Interviewer: The target is an anti-sigma factor antagonist from Acidobacteriota: MRARAMQASVRQSGNATIVDVVGDIDLENSPRLRKTLLEALRQAPRVIVNLQQVGYIDSSGIASLVEGLKESQTRKTRFILFGLSKAAREVFRLTRLIHVFEVYETEEQALAA

The starting design is a 63-residue minibinder: EEEEEEEANGVISPELRRLFASFVAAFSRDQRRWLIELLKEAISSDDEDDPTLREFYKFLKNF

Computed backbone of the complex, before any changes:
């Protein structure tokens, strides 16, 4: 699997900050994802990560999400994911990360949480 | 043919073992400790009997 450019952009939807991630997440770009997530968490009480346009995420990308979760626990903010790929969802299920993250299928569901 | 029998490295498949090893490389020691505690709070006792989860915990704890 080749690394591809990853883009993470930030927008507002109601009282939530949404981080739209596009592209594959791997060891080369996961630090940039982590930085974006941590900045959003410092500035918003609800951060929602849109993963619908992420085709591939490896364990380094998942570790960046875990770092975001840890930061959210420290800050007492909500850290919500939606749109996990089938592969990523399987990893979350096997490791039981699905039980510690708030994970939804759609943006509407994530906003209603 | 690279299919490994389950007994080669215990309970989990070679692909899953590789994934867990990748988590070791990607997580700091403090992240692993924090995650273990968080998972203990979120997981029922029924899940603690899952051999796949127990292997994941072993990777988290041994670093």
């Amino acid at each position: 699997m080749r690394a591809r450019a990853m883009q993470a952009s930030v927008r507002q939807s109601g009282n939530a900050t949404i981080v739209d991630v596009v592209g594959d997440i791997d060891l080369e770009n996961s630090p940039r994802l982590r930085k974006t997530l941590l900045e959003a968490l410092r500035q918003a009480p609800r951060v929602i990560v849109n993963l619908q346009q992420v085709g591939y995420i490896d364990s380094s990308g998942i570790a960046s999400l875990v770092e975001g979760l840890k930061e959210s626990q420290t800050r007492k903010t909500r850290f919500i994911l939606f749109g996990l790929s089938k592969a990523a969802r399987e990893v979350f299920r096997l490791t039981r990360l699905i039980h510690v993250f708030e994970v939804y299928e759609t943006e509407e569901q994530a906003l209603a949480a | 043919e690279e299919e490994e029998e389950e007994e080669a490295n215990g309970v989990i498949s070679p692909e899953l073992r590789r994934l867990f090893a990748s988590f070791v490389a990607a997580f700091s020691r403090d992240q692993r400790r924090w995650l273990i505690e968080l998972l203990k709070e979120a997981i029922s006792s029924d899940d603690e009997d899952d051999p796949t989860l127990r292997e994941f915990y072993k990777f988290l704890k041994n670093f």

Where do they meet?

Designer: The binder's three helices cover a mostly helical face of the target, including S59, I62, V66, L69, L94, T95, L97 and V100, with charges at E67, K70 and loop residue R96. All structures and binding effects here are computed estimates, untested by experiment.

Interviewer: Binder L39 and D50 both touch target R96, D50 through a salt bridge. Is binding predicted to improve with L39V and D50N?

Designer: No, it worsens, and the model cannot place the binder reliably. Neutral asparagine cannot form that salt bridge, a plausible cause, though the shorter valine may contribute.

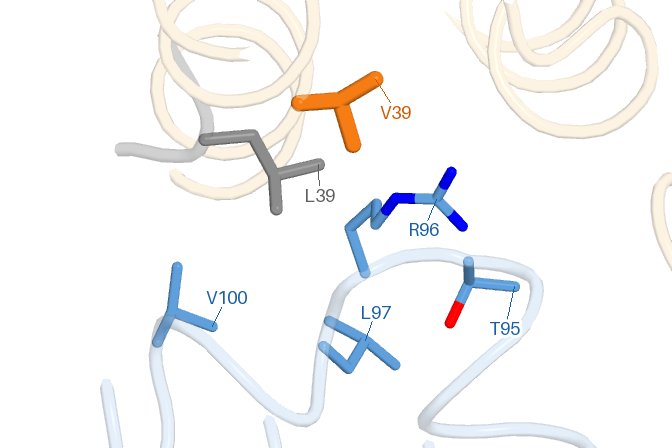
L39V overlaid on the earlier pose near target R96 and L97, with the old side chain gray, the new orange and the target blue. Here and below, any dashes link polar atoms that lie close in one sampled model; only those that persist from model to model count as bonds in the text.

Interviewer: Binder L16 rests on target L94, and F56 on T95. Do L16V and F56L raise predicted binding?

Designer: No, it drops, and the docking becomes uncertain. Both swaps shrink hydrophobic side chains, perhaps leaving gaps.

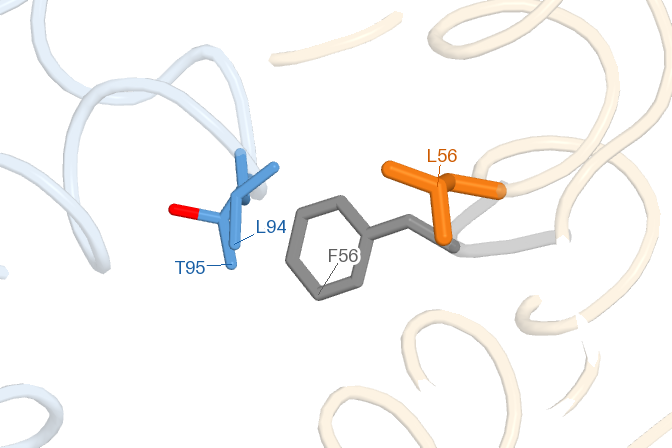
F56L beside target L94 and T95.

Interviewer: Binder F23 touches target S59, I62 and T95, while W34 covers V66, L69 and K70. Is F23I with W34F worth synthesizing for tighter binding?

Designer: Likely yes, by the predictions, so it becomes the working design. I23 meets I62, and F34 adds Q73 to the tryptophan's partners. Smaller hydrophobes may let the helices settle closer here, although some packing against R96 is lost.

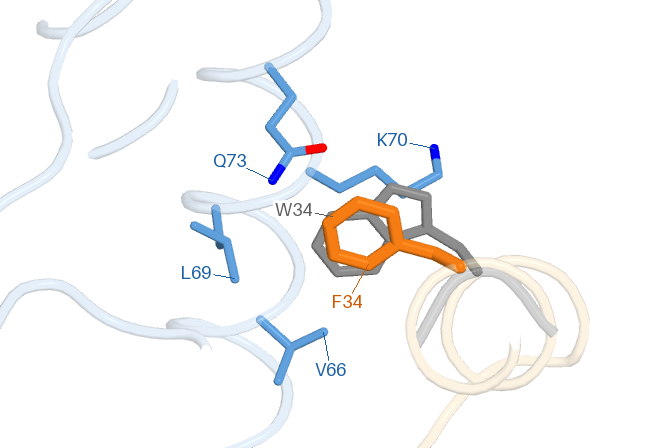
W34F among target V66, L69, K70 and Q73.

Interviewer: Binder F27, in a loop, lies against target I62, A63 and V66. Does the model class F27M as stronger, weaker or unchanged?

Designer: Stronger, and it is kept. M27 retains only V66, but binder T52 now hydrogen-bonds to target R96, and F56 reaches it too. Flexible methionine may allow a better overall seating.

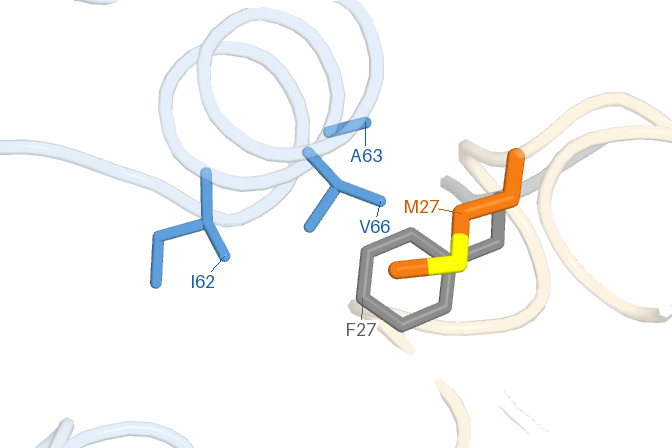
F27M near target I62, A63 and V66.

Interviewer: Binder I23 now touches target S59, I62 and L97, and T52 has that bond to R96. Do I23Q and T52W undermine the working design?

Designer: Yes, predicted binding falls sharply, with no dependable arrangement. Glutamine brings a polar amide into a greasy patch, and tryptophan may crowd R96. Either could be responsible.

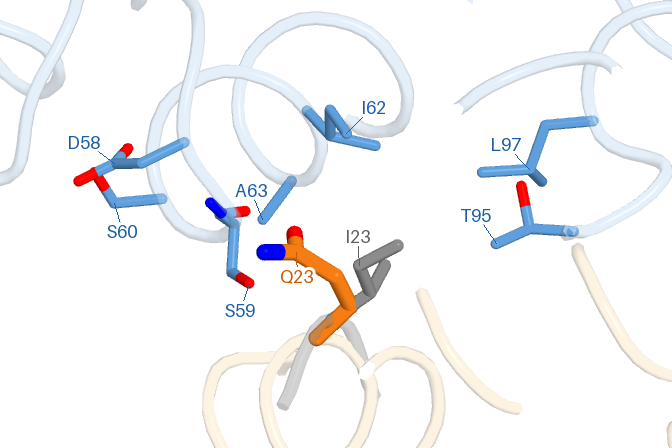
I23Q overlaid on the earlier pose near target S59, I62 and L97.

Interviewer: Binder A26 touches target S59, while S28 has no lasting partner. Is binding predicted to be better with A26F and S28D?

Designer: Yes, better, and both carry forward. F26 spreads over target L27, S59 and S60, while D28 finds no partner. The added coverage may help, but the swaps are not separated.

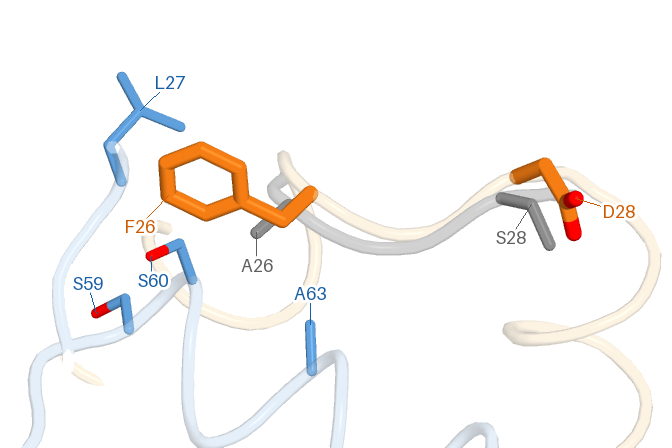
A26F and S28D with target L27, S59, S60 and A63.

Interviewer: Binder D30 grazes target K70, L35 grazes L97, L38 meets V100, and L53 meets R96. Do D30N, L35S, L38R and L53K raise predicted binding?

Designer: No, it is far worse, and the complex is poorly defined. The leucines all turn polar or charged, probably spoiling hydrophobic packing, and lysine could repel R96.

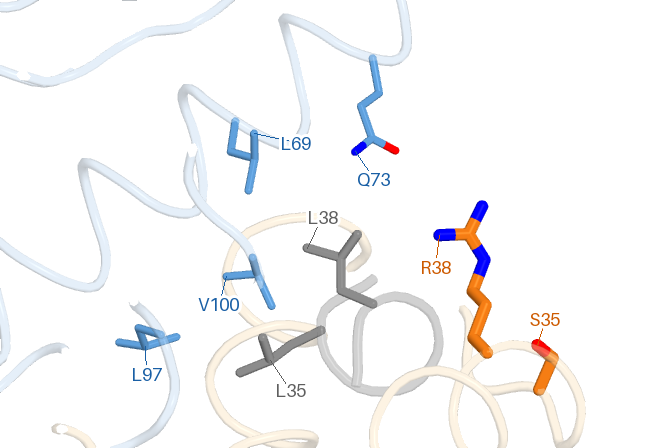
L38R and L35S overlaid on the earlier pose near target L69, L97 and V100.

Interviewer: Binder L16 touches target L94, L19 touches T95, F34 spans V66, L69, K70 and Q73, and L35 brushes L97. Is a mutant with L16F, L19V, F34H and L35V worth making?

Designer: No, it is predicted to bind far worse, without a trustworthy placement. Polar histidine may suit V66 and L69 poorly, and the valines have less reach, but no single swap can be blamed.

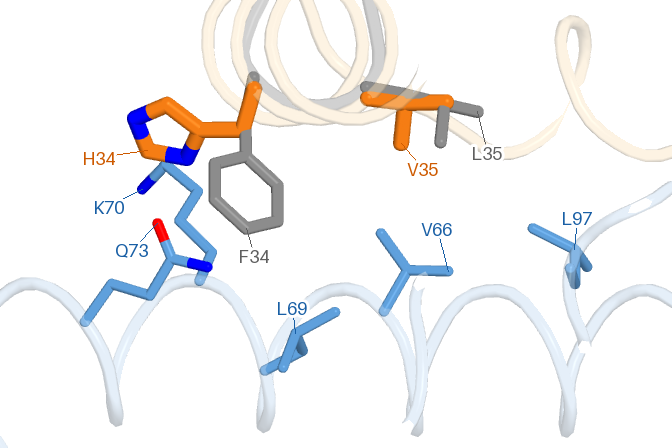
F34H and L35V overlaid on the earlier pose near target V66, L69 and L97.

Interviewer: Binder Q31 hydrogen-bonds to the backbone of target A63 and touches E67, while D49 has no steady contact. Are Q31T and D49E predicted to be stronger, weaker or unchanged?

Designer: Stronger, so both stay. T31 nestles against V66 and K70, binder I23 gains A63, and E49 remains unengaged. Compact threonine may fit more snugly, even though binder D28 now sits near the like-charged target E67.

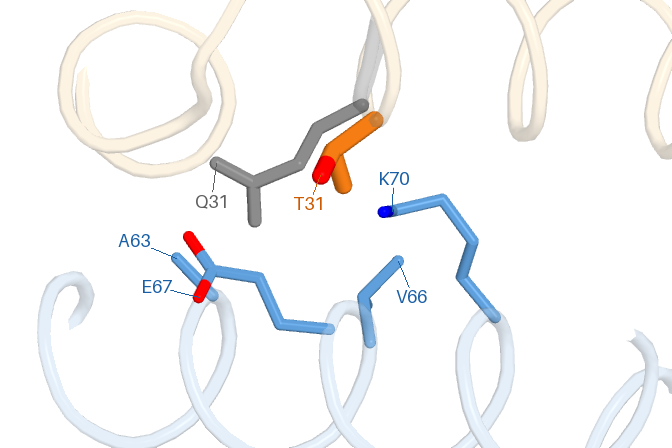
Q31T among target A63, V66, E67 and K70.

Interviewer: Binder L39, A42 and D46 currently lack steady contacts, and T52 bonds to target R96. Do L39M, A42L, D46L and T52V undermine the working design?

Designer: No, they build on it in the predictions and are kept. L42 reaches target H99, M39 brushes T95, and L46 stays unengaged. V52 still leans on R96 without the hydrogen bond, and binder L19 and L35 settle against V91 and L97. Broader hydrophobic contact may explain the gain.

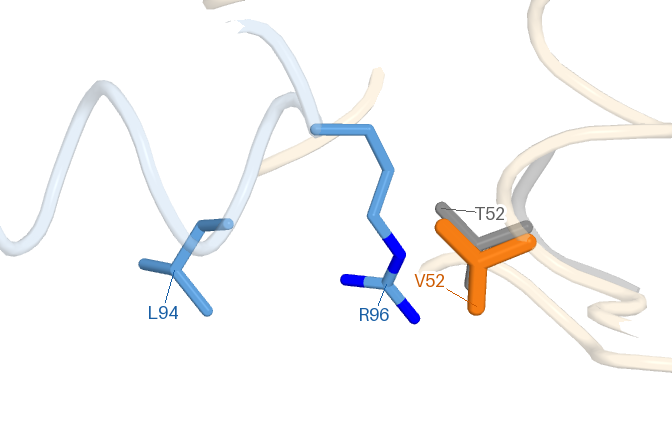
T52V beside target L94 and R96.

Interviewer: Binder G10 makes no steady contact, and L35 rests on target L97. Is modelled binding better with G10E and L35I?

Designer: No, worse. I35 keeps L97 and adds V66, E10 has no partner, and binder L19 loses V91. The contacts don't clearly explain the decline.

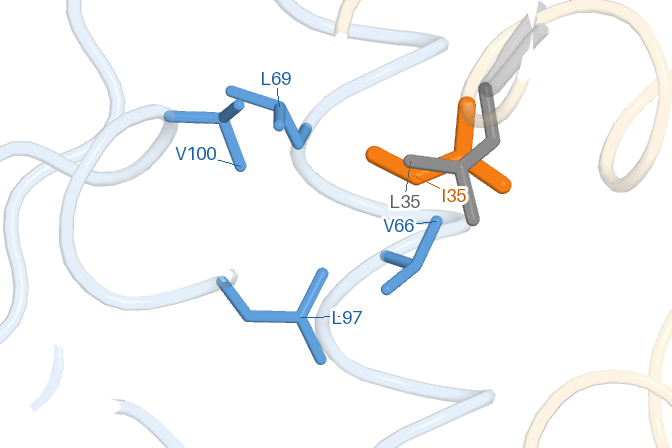
L35I near target V66, L69, L97 and V100.

Interviewer: Binder F59 has no steady target contact. Does F59I raise predicted binding?

Designer: No, it stays about the same, and the swap is dropped. I59 is equally unengaged, which probably explains it.

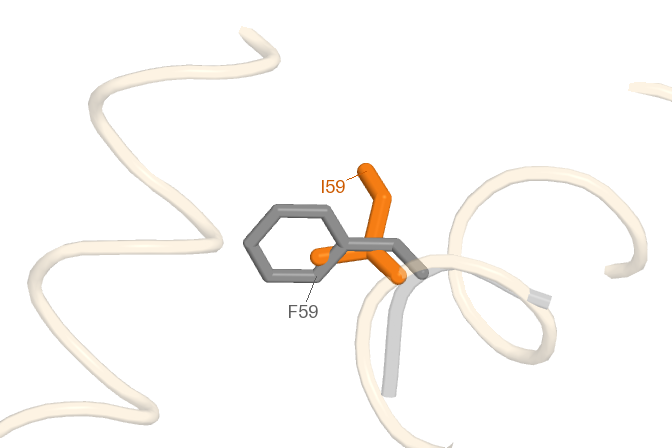
F59I, with no target residue close enough to draw.

Interviewer: Binder L19 touches target V91 and T95, S22 hydrogen-bonds to S59, F26 covers L27, S59 and S60, and V52 meets R96. Is combining L19A, S22A, F26T and V52D worthwhile?

Designer: No, the model expects weaker binding. The alanines only skim the target, T26 keeps just S60, and D52 leaves R96 despite its opposite charge. The combined loss of packing and hydrogen bonding is the likely cause.

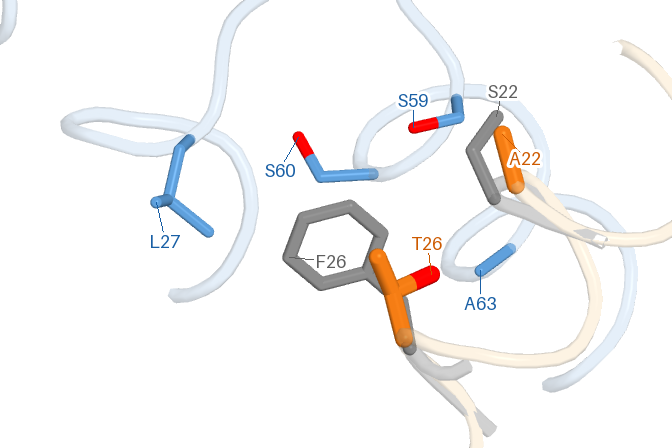
F26T and S22A near target L27, S59 and S60.

Interviewer: Binder E2 has no steady contact, F20 meets target T95, F26 covers L27, S59 and S60, and L38 meets V100. Are E2S, F20L, F26A and L38A predicted to be stronger, weaker or unchanged?

Designer: About unchanged, so they are left out. S2 stays unengaged, L20 retains T95, A26 only skims the surface, and A38 loses V100. New contacts, such as binder L35 with target V66, may compensate. Bulk at 26 and 38 seems dispensable in this combination.

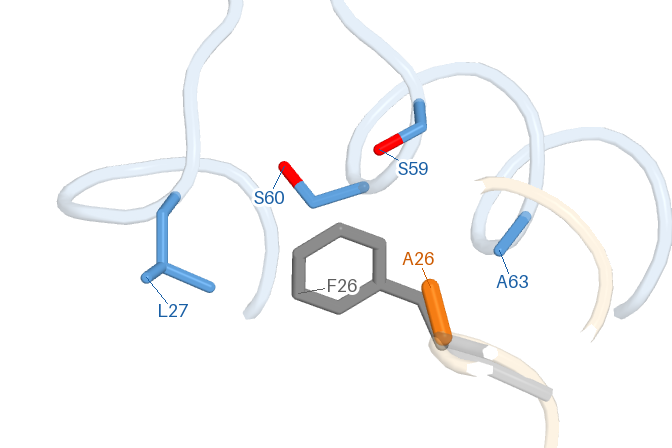
F26A near target L27, S59, S60 and A63.

Interviewer: Binder L42 touches target H99, while I43 has no steady partner. Do L42V and I43L undermine the working design?

Designer: No, the mutant keeps pace in the predictions but is not adopted. V42 still reaches H99 and L43 stays unengaged, so the smaller hydrophobe appears sufficient.

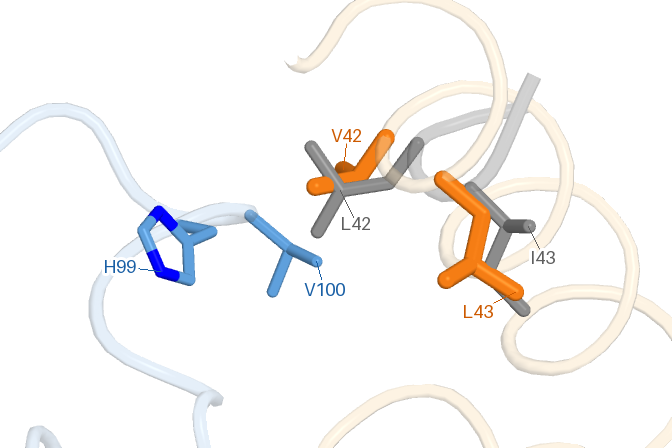
L42V and I43L with target H99 and V100.

Interviewer: Is binding predicted to improve with I43L alone, at that same unengaged position?

Designer: No, it is about the same, and I43 stays. Leucine finds no partner either, suggesting that neither swap in the previous mutant matters much.

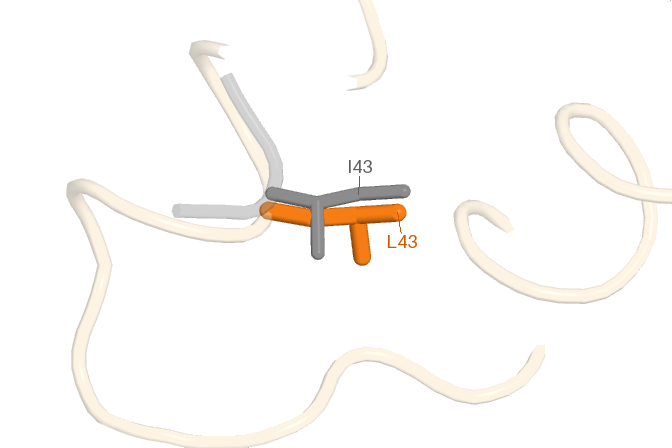
I43L, with no target residue close enough to draw.

Interviewer: Which design is best overall?

Designer: The one carrying F23I, A26F, F27M, S28D, Q31T, W34F, L39M, A42L, D46L, D49E and T52V. It has a confidently modelled interface and far better predicted binding than the start: EEEEEEEANGVISPELRRLFASIVAFMDRDTRRFLIELMKELISSLDEEDPVLREFYKFLKNF

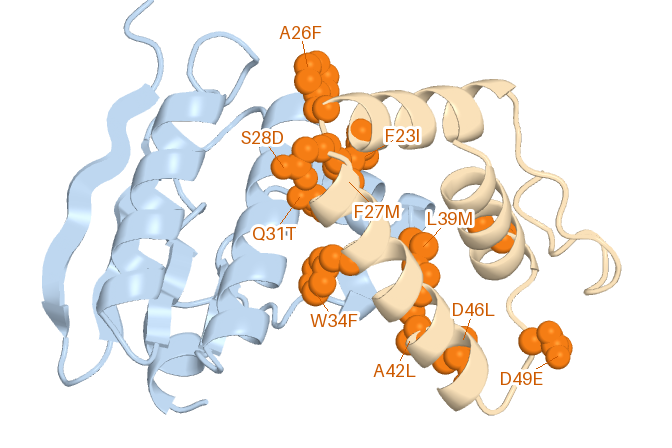
The whole final complex, with the target pale blue, the binder pale orange and changed side chains as orange spheres.

Interviewer: What does this target want from a binder?

Designer: The predictions favor well-fitted hydrophobic side chains over sheer bulk. Binder I23, M27, T31 and F34 cover the target helix from S59 to Q73, with hydrogen bonds from S22 to S59 and T31 to K70. Binder L16, L19, F20 and F56 cover the patch around target L94 and T95, and L35 meets L97. Target R96 takes a salt bridge from D50 and nonpolar support from V52, L53 and F56. Binder positions 20, 26, 38 and 42 appear to tolerate smaller nonpolar residues.

The predictions disfavor mutants that put polar residues at binder 23, 34, 35 or 53, shorten 16 or 19, neutralize D50, or place tryptophan or aspartate at 52. Those warnings all come from combined swaps, so each individual one remains an inference.